The starting design was a 114-residue nanobody (VHH), modelled against a response regulator receiver domain-containing protein from Algoriphagus.

Target: MKIKLLIIDDDKVSLLIAEKFLIVSGIKKIVQEILIFNKPIDALKLLFAAEDNDEMCQLWILLDINMPKISGWDFLNRVESVDLKKDVKVIMLTSSISEEDKNRAASYNSVYGYISKPLDMDKCNEIKQIILNSENGI

Starting design: QVQLVESGGGLVQAEGSLRLSCLVSGDTRGSNIDGWYRQAPGKQREFVARIFLLGEKFYADSVRGRFTISKDNSKKTLYLQMGSLQPEDTAVYYCRLKNRGSYWGQGTQVTVSS

Here is the predicted structure of the unmutated complex.
């Protein structure tokens, strides 16, 4: 099983910081590739690319909510509106701490976690544990 | 293959309580039993409660404070403790197992009489 980690956030500084914290946390022992997207449309293009028999690939997405043009909610709606041929799992990584946003995120089938910014080593460890526990099952 | 069996439903008076169980069997690798949903007659299936992989619990507004979700991984069982039941809670309740897709059980009927 190959695991790719996508990080989607319109703030380039947040992307670079998240990538560096995740690398320092040792997440590359779990995921084979980290891809960063400051425009959610580019990540959607990758997800909806129909060629390729890469069905043994699991995609984990760290997803911000507040993004212009295509919000995190818009992204989730698009991912869940079609039968993707890829195994896609989402962890919200966002500055919103509202219970309303947390409960809304939990109603999406693809969402497996909700982590507030800023990222730190404890939160990176939580992300790693979510990914590992999903692989072990139950 | 994976199977989900919901149980614990029934007929109960308003303000009563029920405990639903969802037993998972079969090959559960890469799977997560994580949520309860319900469907009343003529309505869409709606979210009730969810427990994330690290144990954080979430509830629909309509059940918050009355329902409690829990999970026993050693028994491969997801639970929903329902208290202060009202006629509006009448529905078929489904548990969900998430892998690449969603697996649903057959459901268990909960009927709350006034």
């Amino acid at each position: 099983m190959k695991i790719k980690l996508l990080i989607i956030d319109d703030d380039k500084v947040s992307l670079l910081i998240a990538e560096k914290f995740l690398i320092v946390s040792g997440i590359k022992k779990i995921v084979q590739e980290i891809l960063i997207f400051n425009k959610p449309i580019d990540a959607l293009k990758l997800l909806f690319a129909a060629e390729d028999n890469d069905e043994m690939c699991q995609l984990w997405i760290l997803l911000d909510i507040n993004m212009p043009k295509i919000s995190g909610w818009d992204f989730l709606n698009r991912v869940e509106s079609v039968d993707l041929k890829k195994d896609v799992k989402v962890i919200m990584l966002t500055s919103s701490i509202s219970e309303e946003d947390k409960n809304r995120a939990a109603s999406y089938n693809s969402v497996y976690g909700y982590i507030s910014k800023p990222l730190d080593m404890d939160k990176c460890n939580e992300i790693k544990q979510i990914i590992l526990n999903s692989e072990n099952g139950i | 293959q994976v199977q989900l069996v919901e149980s614990g439903g029934g007929l109960v008076q308003a303000e009563g309580s029920l405990r639903l169980s969802c037993l998972v069997s079969g090959d559960t690798r890469g799977s997560n039993i994580d949520g309860w949903y319900r469907q009343a007659p003529g309505k869409q299936r709606e979210f009730v409660a969810r427990i994330f992989l690290l144990g954080e619990k979430f509830y629909a507004d309509s059940v918050r404070g009355r329902f409690t979700i829990s999970k026993d991984n050693s028994k491969k069982t997801l639970y929903l403790q329902m208290g202060s039941l009202q006629p509006e809670d009448t529905a078929v309740y489904y548990c969900r197992l998430k892998n690449r897709g969603s697996y649903w059980g057959q459901g268990t009927q909960v009927t709350v009489s006034s």

Numbering runs sequentially along each chain, not by an antibody scheme. The binder's CDR1 made backbone hydrogen bonds to the target's C-terminal E135 and I138, and framework residues K71, N73 and K76 surrounded that isoleucine. In CDR2, R50 bonded to the target backbone, while F52, L53, L54 and F58 covered parts of target stretches K102–G113 and E126–S134. CDR3 rested against target D87, N109 and Y112.

All structures and binding changes described here were computed, and none was checked by experiment.

## G101R

G101R left predicted binding about the same. The CDR3 glycine had no stable contact, whereas arginine formed a salt bridge with target D83, and binder F47 settled against target A106. An exposed ion pair may barely repay the cost of shedding water. The starting design was retained.

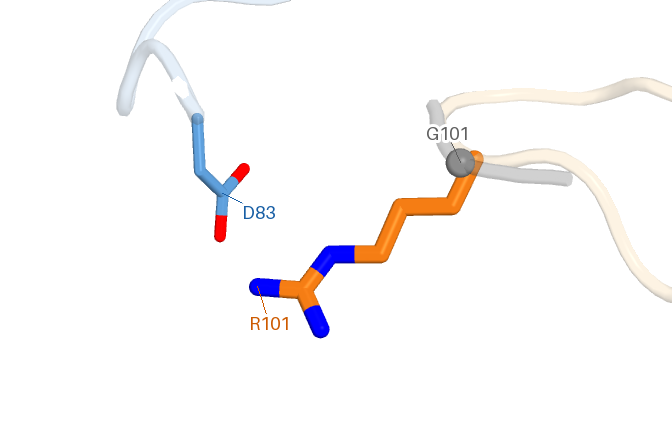
G101R beside target D83, with the old residue in gray, the new in orange and the target in blue. Each close-up shows one of several predicted models, with close polar atoms joined by dashes; some don't hold up in repeat predictions, and the text doesn't count them.

## K98N

K98N was predicted to improve binding. In CDR3, lysine had simply leaned on target Y112. Asparagine hydrogen-bonded to Y112 and to the backbone of target N109, and binder R100 gained a salt bridge with target D87. A short amide apparently suited these polar groups better than a long, charged chain. This became the best design so far.

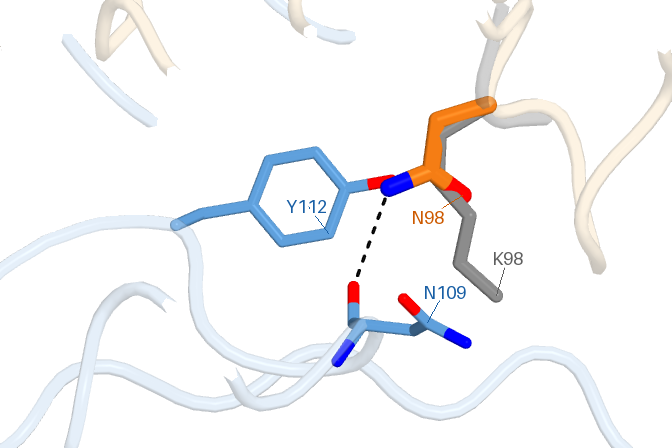
K98N with target N109 and Y112.

## N32T

N32T made little difference to predicted binding and was not kept. The CDR1 asparagine had rested on target Y112, while threonine only grazed target I138, suggesting that the old contact contributed little.

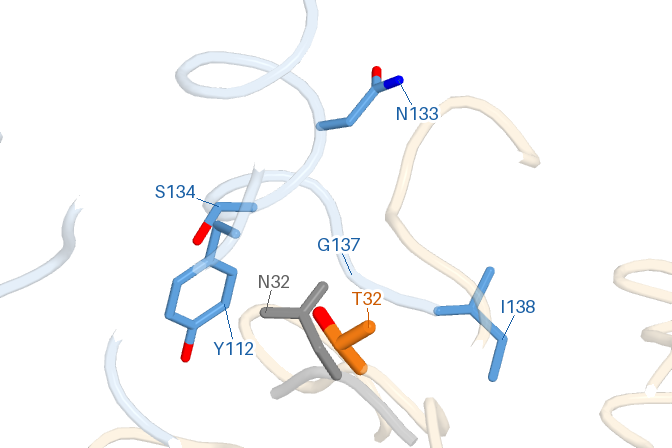
N32T among target Y112, N133, S134, G137 and I138.

## N98V

The N98V mutant was a poorer predicted binder. Valine lay against target N109, but the hydrogen bonds to N109 and Y112 disappeared. Binder Y37 also lost its bond to N109, and binder R100 its salt bridge. This supported a role for polar bonding at position 98, and asparagine stayed.

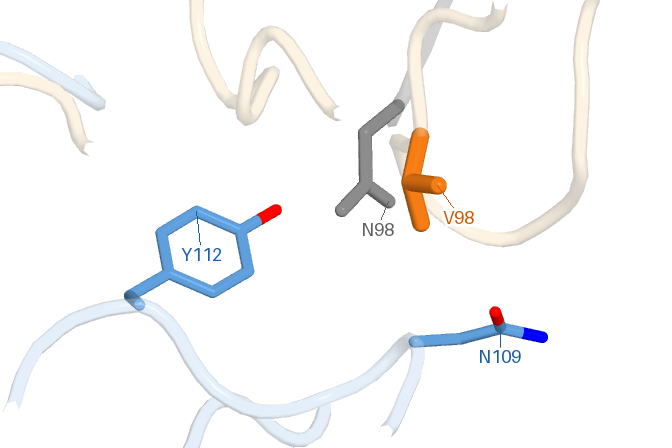
N98V with target N109 and Y112.

## E56D

With E56D, predicted binding was essentially unchanged. The CDR2 glutamate had only brushed target K102, and the shorter aspartate held no lasting contact. New contacts from binder F47, Y59 and S102 to target A106, N103 and N109, respectively, brought no net benefit, so the change was dropped.

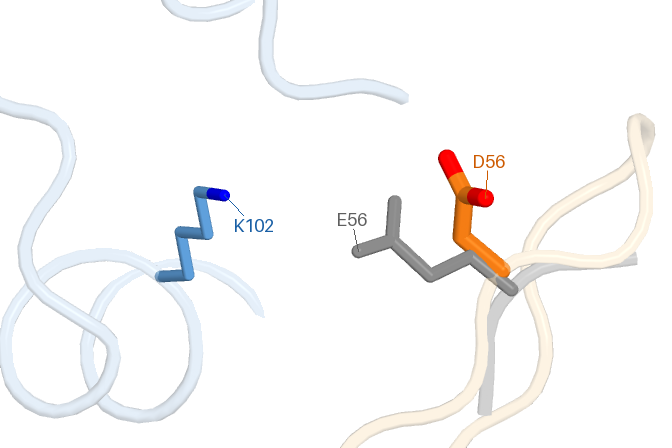
E56D near target K102.

## N99G

The modelled interface improved with N99G. The CDR3 asparagine had no regular partner, and glycine merely skimmed target D87, K89 and Y112. Elsewhere, binder T28 bonded to the backbone of target I138 and binder N32 met target G137, although R100 lost its salt bridge. Glycine's backbone freedom may have let the binder seat better. The change was carried forward with K98N.

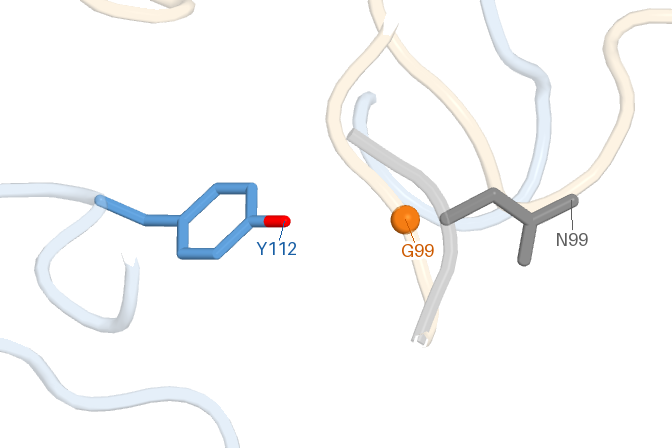
N99G beside target Y112.

## N32I

N32I was predicted to bind about as well as the best design so far. Isoleucine kept asparagine's contacts with target G137 and I138 and added Y112, but binder L53 lost its own contact with that tyrosine. The gain and loss may have cancelled, and asparagine was retained.

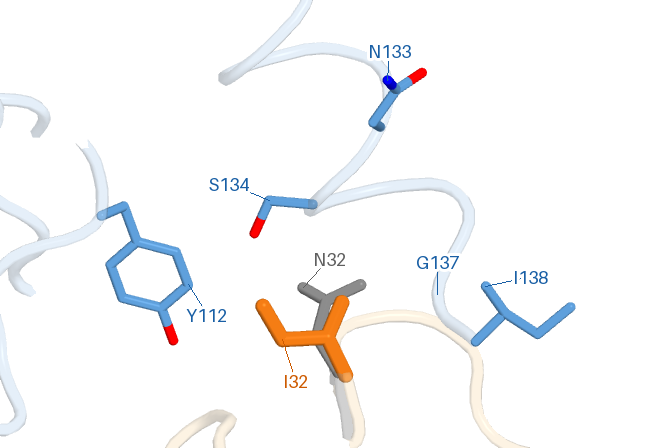
N32I among target Y112, N133, S134, G137 and I138.

## I33K

I33K was predicted to impair binding severely and was discarded. This CDR1 isoleucine had bonded backbone to backbone with target I138. The mutant could not be placed reliably on the target, so its contacts were unknown. Lysine offers the same backbone groups, so its long, charged side chain may have disturbed the packing that positioned them.

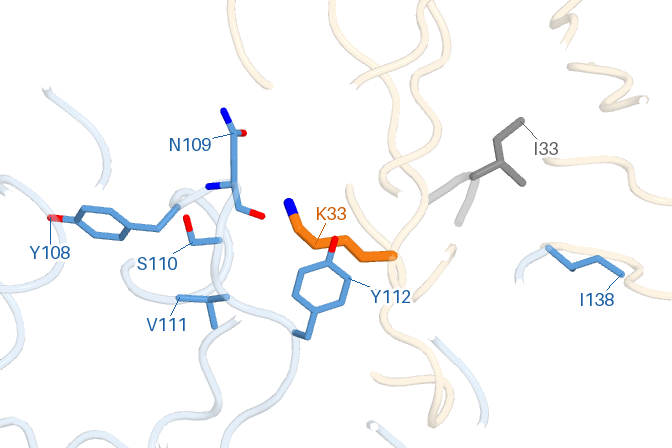
I33K laid onto the earlier design's pose, with target Y108 to Y112 and I138.

## F52E

F52E gave a far poorer predicted binder. The CDR2 ring had covered target A106, V111, Y112 and G113, and with glutamate no trustworthy arrangement of the complex emerged. Putting a charge on this largely nonpolar patch probably cost both packing and hydration. Phenylalanine stayed.

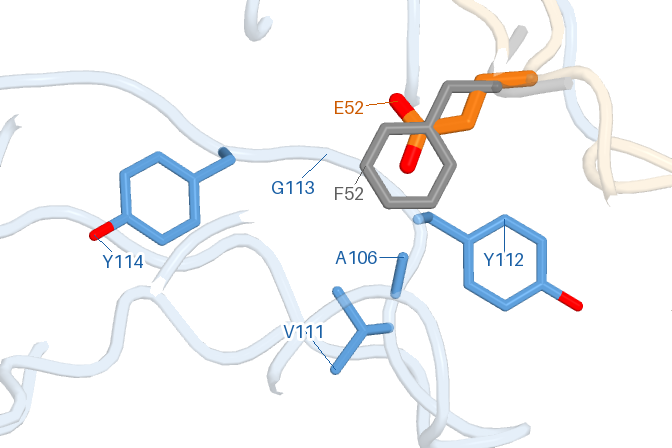
F52E with target A106 and V111 to Y114.

## G99P

The modelled interface deteriorated sharply with G99P. Proline grazed target K89 and Y112 much as glycine had, and binder T28 lost its bond to target I138. These small shifts hardly explained so large an effect, but proline's ring may have prevented a backbone shape that glycine adopted easily. Glycine was kept.

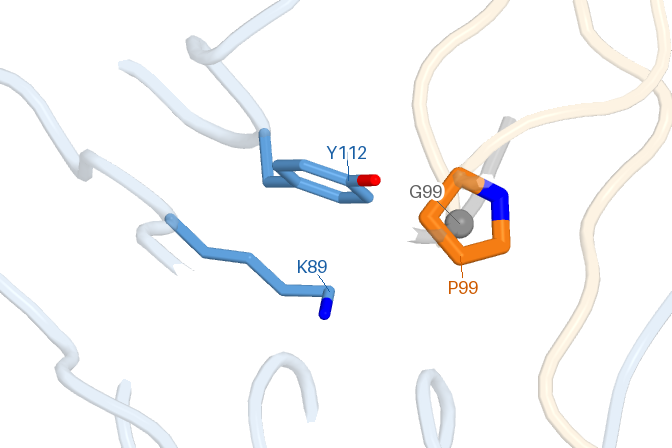
G99P near target K89 and Y112.

## F58N

The F58N mutant was predicted to bind much worse and was set aside. The CDR2 phenylalanine had lain along target helix residues K102, N103 and A106, whereas the mutant's placement was uncertain. Even polar residues offer carbon surfaces, which a broad ring probably covered better than a small amide could.

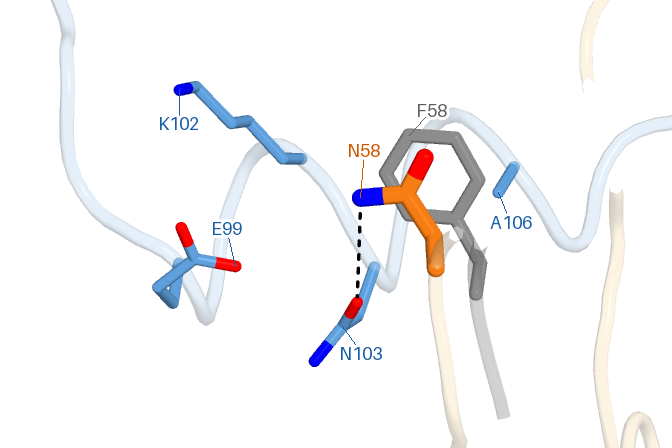
F58N with target E99, K102, N103 and A106.

## N32L

N32L was predicted to impair binding greatly and was not adopted. Leucine lay against target Y112 and S134 in place of G137 and I138. Binder L53 lost its contacts with Y112 and S134, and binder S31 its backbone bond to I138. Since isoleucine had been tolerated, leucine's shape was a likelier cause than its hydrophobicity.

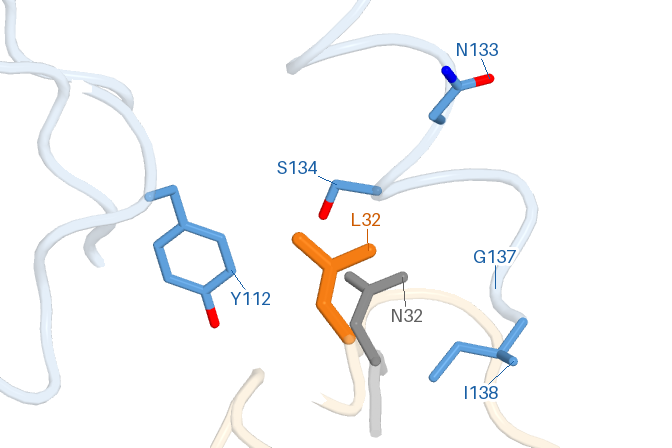
N32L among target Y112, N133, S134, G137 and I138.

## L53P

L53P produced a better predicted binder. In CDR2, proline kept leucine's contacts with target Y112 and I130 but gave up S134. Binder L54 reached target Q129, the backbone of binder G30 bonded to target K89, and binder N32 shifted from target G137 to Y112. A compact, rigid residue may have steadied the loop and made room for its neighbours. L53P joined the best design so far.

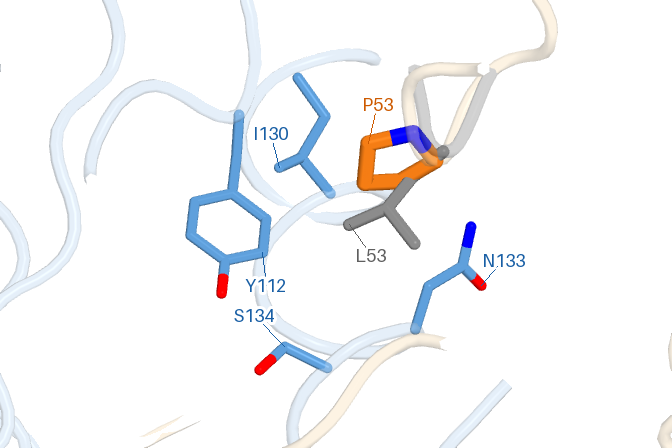
L53P with target Y112, I130, N133 and S134.

## R29S

With R29S, the modelled interface deteriorated badly. The CDR1 arginine had only lightly touched target S134 through G137, and serine made no consistent contact. Binder G30 lost its bonds to target K89 and S134, and binder N98 its backbone bond to target Y112. New contacts from binder Y37 and R96 to target N109 did not compensate. Arginine may have supported the loop's position indirectly, and it was retained.

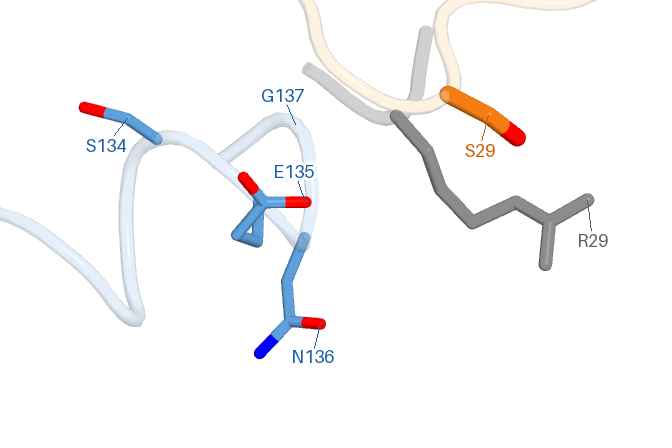
R29S beside target S134, E135, N136 and G137.

## N32Q+S102T

N32Q+S102T was predicted to improve binding, and both changes were kept. Where asparagine had rested on target Y112, glutamine hydrogen-bonded to the backbone of target N133, G137 and I138 and nestled against S134 and I138. In CDR3, serine's faint contact with target N109 vanished with threonine. The backbone of binder G99 gained a bond to Y112, while binder R100 left target D87. Glutamine's longer reach was a plausible explanation, but neither change was tried alone, so their contributions could not be separated.

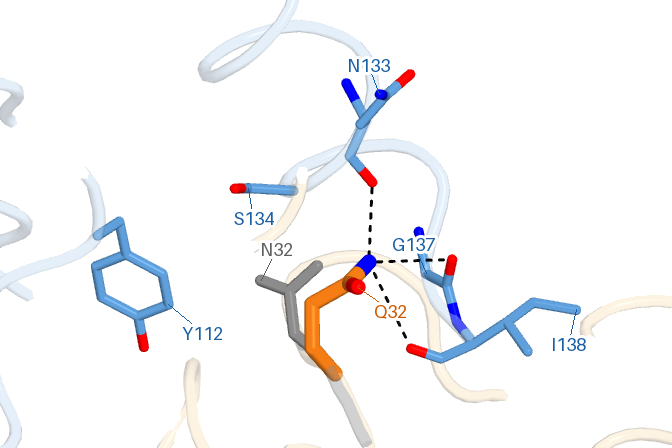
N32Q among target Y112, N133, S134, G137 and I138.

## The resulting design

The best design overall carried N32Q+L53P+K98N+N99G+S102T. It was predicted to bind far better than the start, and its interface was modelled with confidence.

Final design: QVQLVESGGGLVQAEGSLRLSCLVSGDTRGSQIDGWYRQAPGKQREFVARIFPLGEKFYADSVRGRFTISKDNSKKTLYLQMGSLQPEDTAVYYCRLNGRGTYWGQGTQVTVSS

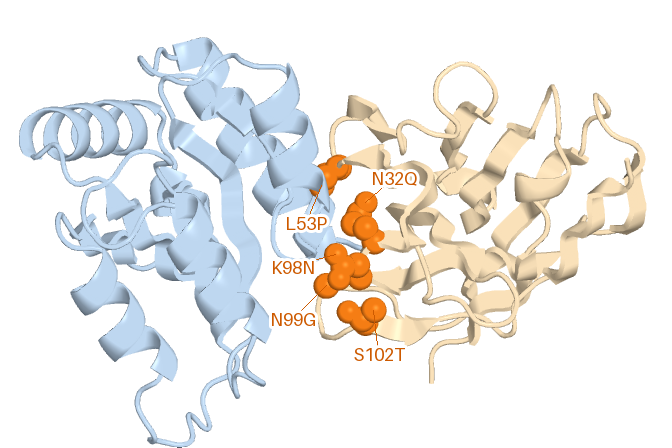
The whole final complex, with the target pale blue, the binder pale orange and side chains that differ from the start as orange spheres.

The predictions favored an aromatic core in CDR2, with F52 on the target patch around V111 and F58 along the K102–A106 helix. Beside them, binder R50 bonded to the target backbone and L54 covered target E126, Q129 and I130, though neither was varied. Proline was preferred to leucine at binder position 53.

Around that core, they favored well-placed hydrogen bonds. CDR1 held the target's C-terminus through the backbones of G30, S31 and I33 and the long amide of Q32 (tested only alongside T102), while the framework enclosed target I138. CDR3 did best with a short amide at 98, facing target N109 and Y112, and a flexible glycine at 99.

In the binder, the predictions argued against charged or small polar replacements for the CDR2 rings, and against serine at 29, leucine at 32, lysine at 33, valine at 98 and proline at 99. An added salt bridge at 101 offered no predicted gain, whereas the lightly touching R29 and G99 were worth preserving, probably for the loop shapes they supported.